# A nanobody against a cupin domain, mutation by mutation

We start with a 124-residue nanobody that rests two of its loops, CDR2 and CDR3, against a cupin type-2 domain-containing protein from Alphaproteobacteria.

Here is the nanobody: QVQLVESGGGLVQAGGSLKVSCAASGRISSKITLAWFRQAPGKEREFVSGITHNEVRIYADSVKGRFTISRDNTKNTVSLQMDSLKPEDTAVYYCAAVLEGAYYLMLEPDYDYWGQGTQVTVSS

And here is its target: MIGIAEIAPNVSIGRHTHPGPESGYLIEGGFELLIDGEAPRMLKAGDSYKVPPRTVHDAKTGPEGAKVIATYVVEKGQPIASPAK

Predicted starting complex, target first:
């Protein structure tokens, strides 16, 4: 499953998990990637990232927002994401 | 309970443009996520585009650069501007919603409420 996300400036997408791994690539702008158990990473256009399965994470955009290509491994009939605390 | 009503479907020539709209009513939350799916004859219903309450916009790769999703929070409406239309865009377009979503929601099971659909036909 491949999606293209356009994220407004200065927003948090919210803490969540995916049942499978996520891979992403920033096309434009930047965000802070917050993966539980890892140090925060500041990403910008040209950077890529991975999130392990069932790992709580969030992303928070800066003043330029972000445009991202993300790929998810999904199971048919299952949600792609779940909220996390 | 949420009701979704689509409008704006129709017949358009290839290369043309069309805008479909969806009005949400009933027990609306401030965190509602709204999306468009479509179903062409003989195919499974597929995600087209979605938008969260905090302006995360998601597009399927197949519509990249051609479709634009927008929402009017004061009216609880979502619109899909479809440009550079192709015959393969011919489908019934469905509005979908989930009341408390702020996630990249691209699959049918992610959505709880559905409209009846509006037909979009692109002739060559």
């Amino acid at each position: 499953m491949i999606g293209i996300a356009e994220i407004a400036p200065n927003v948090s997408i919210g803490r969540h998990t995916h049942p499978g791994p996520e891979s992403g690539y920033l096309i434009e702008g930047g965000f802070e990637l917050l993966i539980d158990g890892e140090a925060p990473r500041m990403l910008k256009a040209g950077d890529s990232y991975k999130v392990p399965p069932r790992t709580v994470h969030d992303a928070k955009t800066g003043p330029e927002g972000a445009k991202v290509i993300a790929t998810y491994v999904v199971e048919k009939g299952q949600p792609i994401a779940s909220p996390a605390k | 309970q949420v009701q979704l009503v689509e409008s704006g479907g129709g017949l358009v020539q290839a290369g043309g443009s069309l805008k479909v709209s969806c009005a949400a009513s009933g027990r609306i939350s401030s965190k509602i996520t709204l999306a468009w799916f479509r179903q062409a004859p003989g195919k499974e219903r597929e995600f087209v585009s979605g938008i969260t309450h905090n302006e995360v916009r998601i597009y399927a790769d197949s519509v990249k650069g051609r479709f634009t999703i927008s929402r009017d929070n004061t009216k609880n409406t979502v619109s899909l501007q479809m440009d550079s239309l192709k015959p393969e865009d011919t489908a019934v377009y469905y509005c979908a919603a989930v009341l408390e979503g702020a996630y990249y929601l691209m699959l049918e099971p992610d959505y709880d409420y559905w409209g009846q659909g509006t037909q979009v036909t692109v002739s060559s």

CDR2 runs alongside the target's first strand, where binder residues Glu55, Arg57 and Tyr59 form backbone-to-backbone hydrogen bonds with target Ala8, Glu6 and Ile4. CDR3 covers a neighbouring patch that includes target Met1, His16, Tyr72 and the loop from Gly77 to Pro83.

Every structure here is predicted, and every effect reflects a model's score for the interface, so nothing is measured. We compare each mutant with the baseline, the best design so far, and carry mutations forward only when the mutant is superior.

## R57K

Binder Arg57, in CDR2, pairs its backbone with that of target Glu6, and we change it to lysine. By the score, the mutant is level with the baseline. Lysine makes the same hydrogen bond, as we might expect when only main-chain atoms are involved.

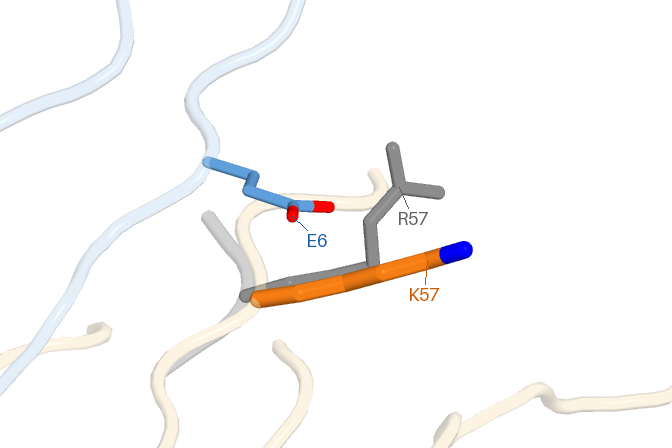
R57K beside target Glu6, with the old side chain in gray, the new one in orange and the target in blue. Throughout, dashed lines are the polar contacts of just the one model drawn; the discussion ignores those that don't recur across predictions.

## Y104R

In CDR3, Tyr104 lies against target Ala5 and Tyr72. With arginine in its place, the mutant is inferior by the score. The model cannot place this binder reliably, so we have no new contacts to read. Plausibly, a positive charge is poorly suited to this largely nonpolar patch.

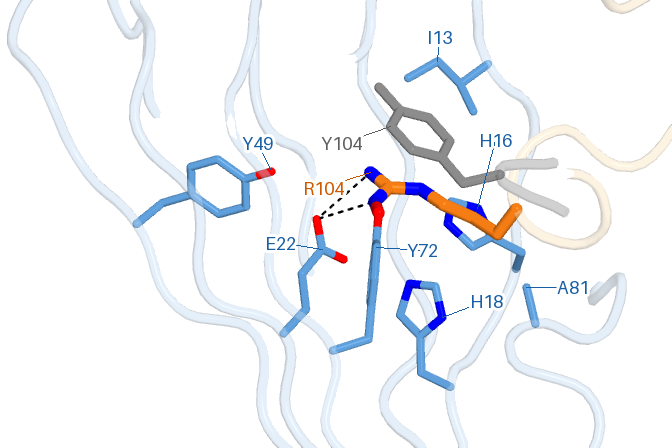
Y104R among target residues including Ile13, His16 and Tyr72.

## M106L

Now we exchange binder Met106, which touches target Met1 and Gly3, for leucine. The result is inferior by the score.

Leu106 finds no stable contact, and the binder shifts. Its Ile58 and Tyr104 reach target Ala5 and His16 respectively, and its Tyr103 hydrogen-bonds to target Tyr72. Meanwhile, Tyr104 leaves target Ala5 and Tyr72, and binder Leu107 leaves target Val74. Methionine's flexible, unbranched chain may fit where a forked one cannot.

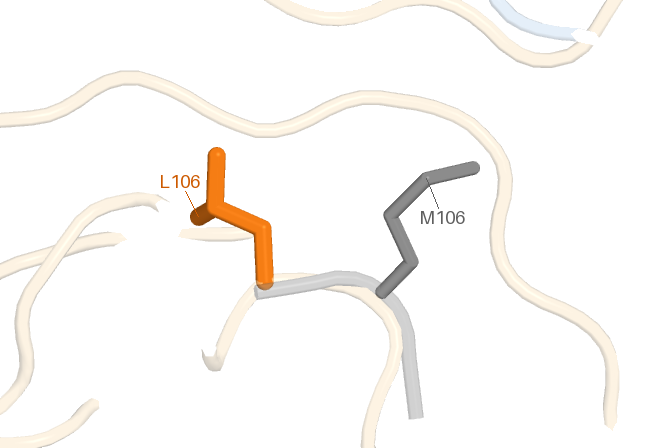
M106L, with the old binder laid onto the new pose and no target residue near enough to draw.

## V56L

Back in CDR2, Val56 rests on target Ile7, and leucine lengthens it by one carbon. The score shows no real difference, so valine stays. Leu56 still meets Ile7, suggesting room for a somewhat larger aliphatic group. Binder Tyr104 also gains contact with target Gly3 and hydrogen bonds to the backbone of Gly3 and Ile4, with no evident benefit.

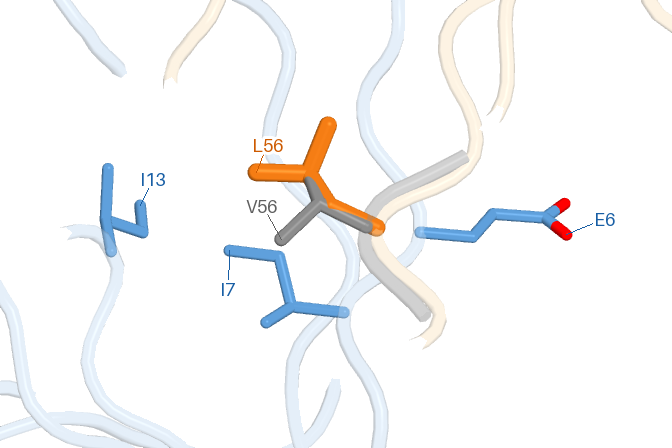
V56L with target Glu6, Ile7 and Ile13.

## D110Y

Asp110, in CDR3, sits against target Pro79 and hydrogen-bonds to the backbone of target Ile80. Here we put in tyrosine. This mutant is far inferior by the score, and its placement is uncertain. A small carboxylate is a good partner for backbone NH groups, and a bulky ring probably cannot reproduce that geometry.

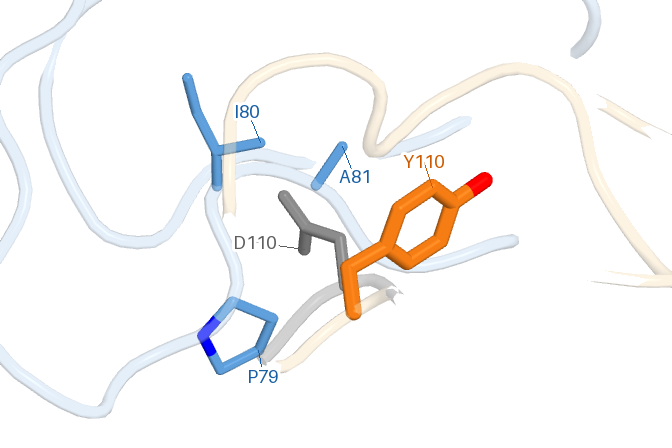
D110Y beside target Pro79, Ile80 and Ala81.

## R57L/L107W

Two mutations now come together. Leucine replaces binder Arg57, the backbone partner of target Glu6, and tryptophan replaces CDR3's Leu107, which contacts target Met1, Val74 and Ile80. By the score, the pair is far inferior to the baseline. No dependable pose emerges. Crowding by tryptophan is a reasonable guess, but this mutant cannot separate the two mutations.

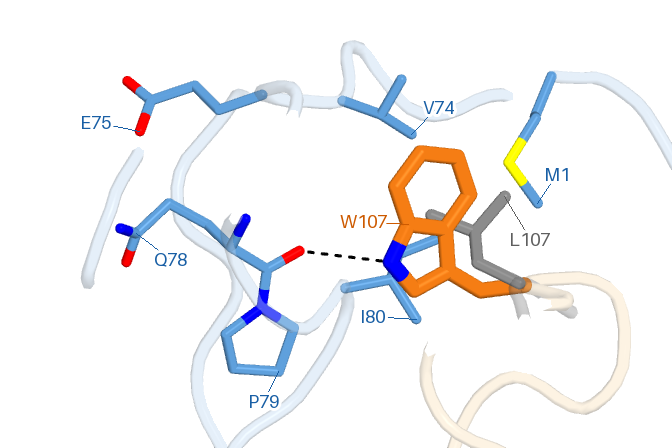
L107W with target residues including Met1, Val74 and Ile80.

## L107Y

What happens if we change only binder Leu107, offering tyrosine to target Met1, Val74 and Ile80? We get a design that is far inferior by the score, with no trustworthy pose. This time the effect belongs to one position, which suggests that an aromatic ring is too large for the space beside the target loop.

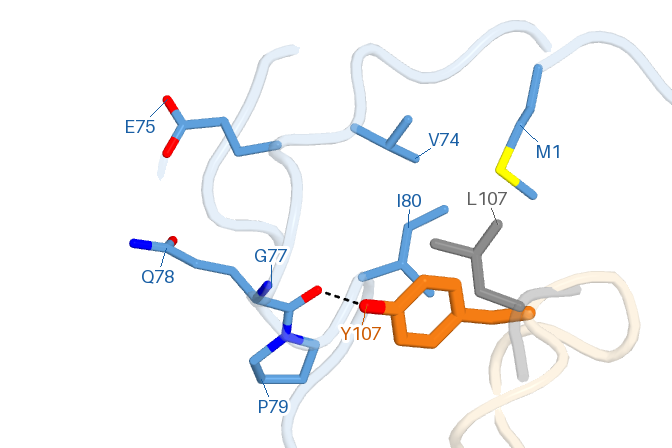
L107Y near target Met1, Val74, Gln78 and Ile80.

## L107I

Isoleucine keeps the size and hydrophobicity of binder Leu107 at those same three target residues, but branches closer to the backbone. It proves inferior by the score. The complex is too uncertain to show why, though bulk near the main chain may be awkward in a tight site.

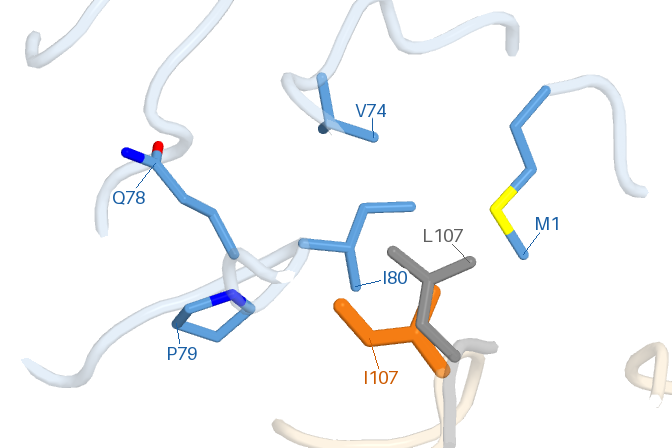
L107I with target Met1, Val74 and Gln78 through Ile80.

## Y103V

Binder Tyr103 spans target His16 and Pro83, and we cut it down to valine. Mutant and baseline are comparable by the score, and we keep tyrosine. Val103 holds on to His16 and gives up Pro83, so the ring's extra reach seems dispensable in this setting.

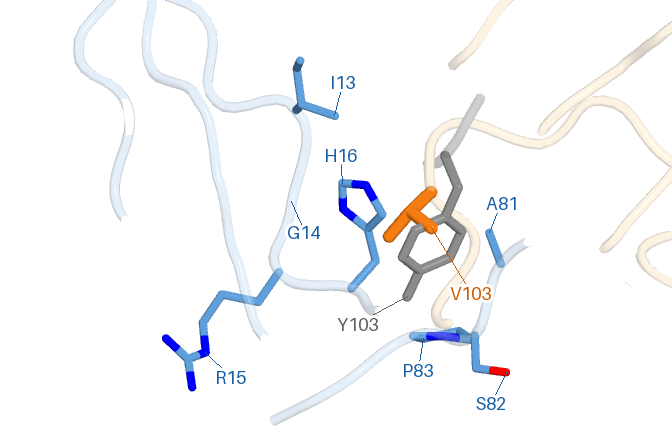
Y103V among target residues including Ile13, His16 and Pro83.

## R57A/L105Y

Here binder Arg57, paired with target Glu6, becomes alanine, while CDR3's Leu105, which only grazes target Ile80 and Ala81, becomes tyrosine. The score is essentially unchanged, and neither mutation is kept.

Ala57 retains the backbone bond, and Tyr105 just brushes Ile80. Elsewhere, binder Ile58 gains target Gly3 and Ala5, and binder Tyr104 trades target Ala5 for His16. Binder Tyr103 loses His16, and binder Asn54 loses its hydrogen bond to target Ser12. These changes may roughly cancel.

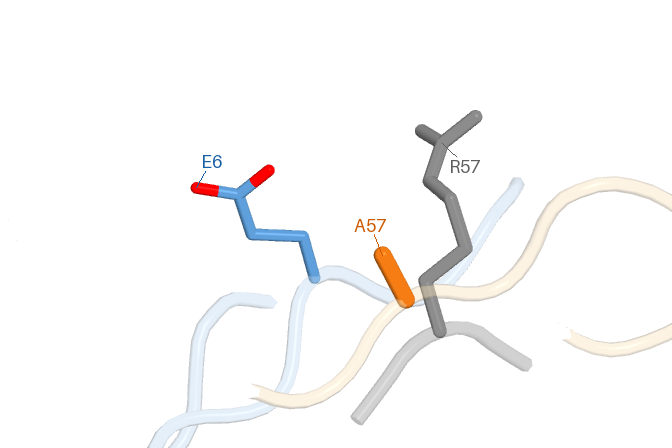
R57A next to target Glu6.

## V56F

We return to binder Val56, on target Ile7, and substitute phenylalanine. By the score this is far inferior, and the model settles on no convincing arrangement. Since leucine is tolerated, the likely trouble is the broad, rigid ring, which could disturb the backbone pairing on either side.

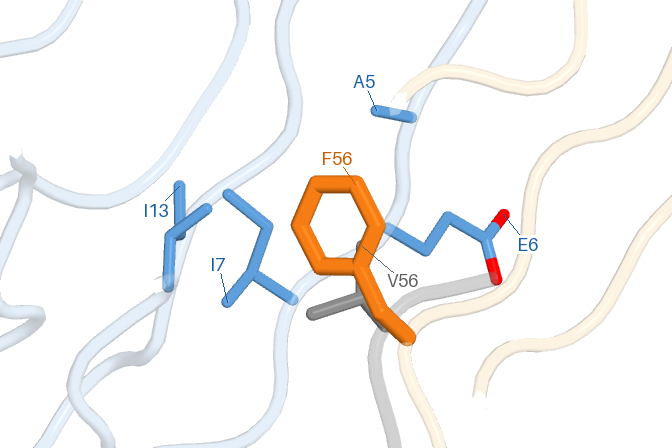
V56F with target Ala5, Glu6, Ile7 and Ile13.

## D110N

Asparagine preserves the shape of binder Asp110, which contacts target Pro79 and bonds to the Ile80 backbone, while removing its charge. The mutant comes out inferior by the score, and its pose is unreliable. Together with the tyrosine result, this suggests that the target loop prefers a compact, charged hydrogen-bond acceptor.

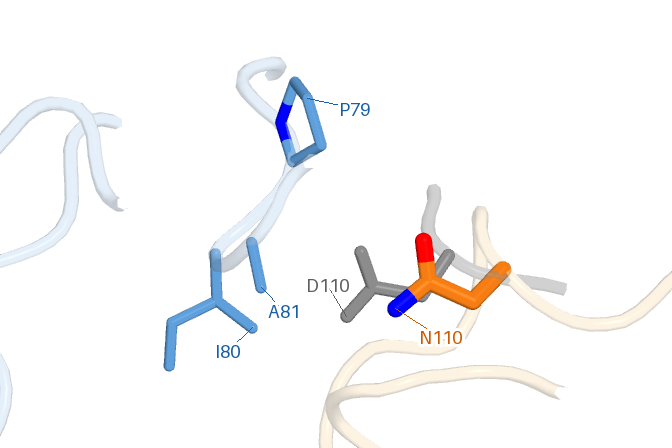
D110N alongside target Pro79, Ile80 and Ala81.

## L107S

Now binder Leu107, lying against target Met1, Val74 and Ile80, becomes a small, polar serine. This mutant is superior by the score and becomes our baseline.

Ser107 gives up Met1 and Val74, stays against Ile80, and adds a hydrogen bond to the backbone of target Gln78. We can infer that a small residue able to bond to the loop suits this site better than bulk does, which also fits the isoleucine, tyrosine and tryptophan mutants. Hydrophobic neighbours do not always call for a hydrophobic side chain.

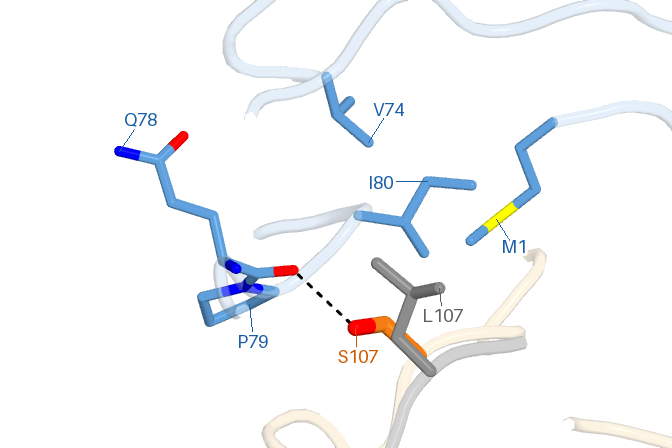
L107S with target Met1, Val74, Gln78, Pro79 and Ile80.

## V56I/Y104M

With Ser107 in place, we change binder Val56, on target Ile7, to isoleucine, and binder Tyr104, on target Ala5 and Tyr72, to methionine. The combination is superior by the score, so both join the baseline.

Ile56 now reaches target Val11 and Ile13 as well as Ile7, while Met104 lies against target Gly3 and Tyr72. Isoleucine may fill its hydrophobic patch more completely, and methionine may adapt well to the strand surface. We cannot assign the gain to either alone.

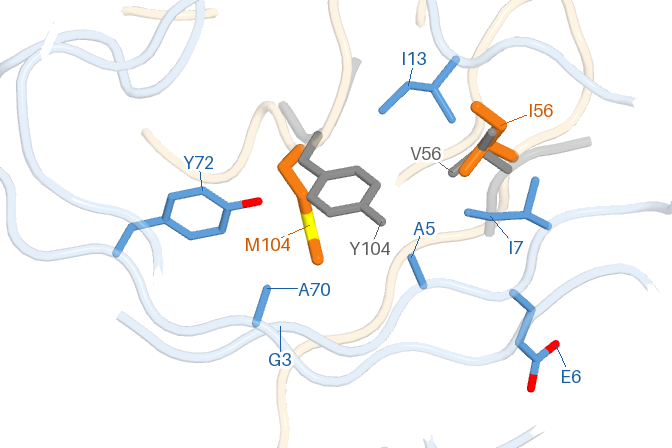
V56I and Y104M with target residues including Gly3, Ile7, Ile13 and Tyr72.

## A102V

Ala102, in CDR3, touches target Ala81 and Pro83, and valine adds two methyl groups. By the score it is about even with the baseline, so alanine remains. Val102 keeps both contacts and adds target His16, a reminder that touching more residues need not improve a design.

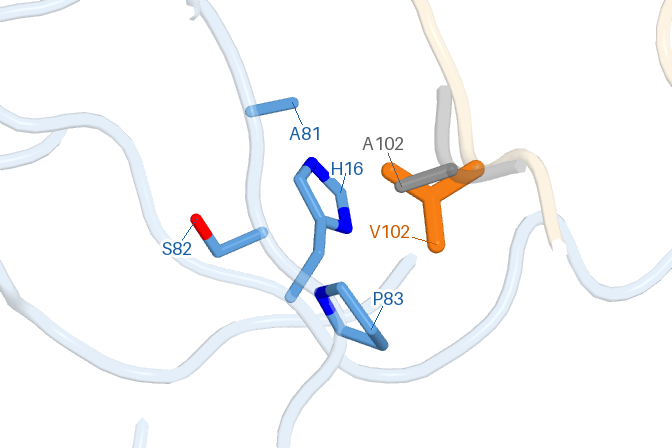
A102V beside target His16, Ala81, Ser82 and Pro83.

## L105A

In the current baseline, binder Leu105 rests against target Ala81. We shorten it to alanine. The mutant is far superior by the score, and we adopt it.

Ala105 itself hardly reaches Ala81. The new contacts appear elsewhere in CDR3: Glu100 meets target Pro83, Tyr103 meets target Ile7, and Met106 meets target Tyr72. Removing the leucine probably lets the surrounding loop settle closer to the target.

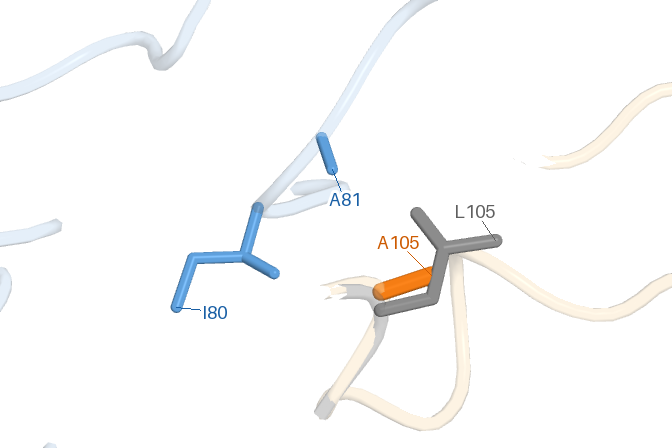
L105A with target Ile80 and Ala81.

## V56I/Y104M/L105A/L107S

The best design overall carries these four mutations. It is far superior to the start by the score, and its interface is predicted with confidence. The framework takes part too: binder Glu44 forms a salt bridge with target Lys76, and binder Asp61 and Lys64 rest on target Ile4.

Its sequence is: QVQLVESGGGLVQAGGSLKVSCAASGRISSKITLAWFRQAPGKEREFVSGITHNEIRIYADSVKGRFTISRDNTKNTVSLQMDSLKPEDTAVYYCAAVLEGAYMAMSEPDYDYWGQGTQVTVSS

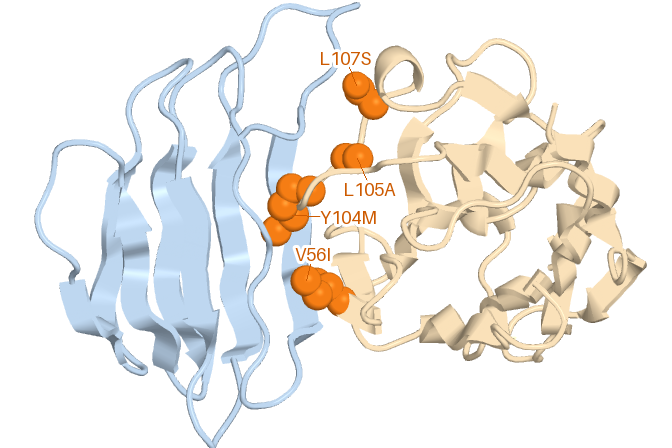
The whole final complex, with the target in pale blue, the binder in pale orange and side chains that differ from the start as orange spheres.

So what does this target want from a binder? Along its first strand, the predictions favor backbone pairing through binder positions 57 and 59, with some freedom of side chain at 57. They favor a medium-sized aliphatic residue at 56, facing target Ile7, Val11 and Ile13. Over target Gly3 and Tyr72, the preferred design has flexible, nonpolar methionines at 104 and 106, although Met104 is tested only together with Ile56.

At the target loop around Ile80, the predictions favor small binder residues: alanine at 105 to leave room, and serine at 107 and aspartate at 110 to hydrogen-bond with the target backbone. For predicted binding, the things to avoid are aromatic rings at 56, 107 and 110, arginine at 104, leucine at 106, isoleucine at 107, and loss of the carboxylate at 110.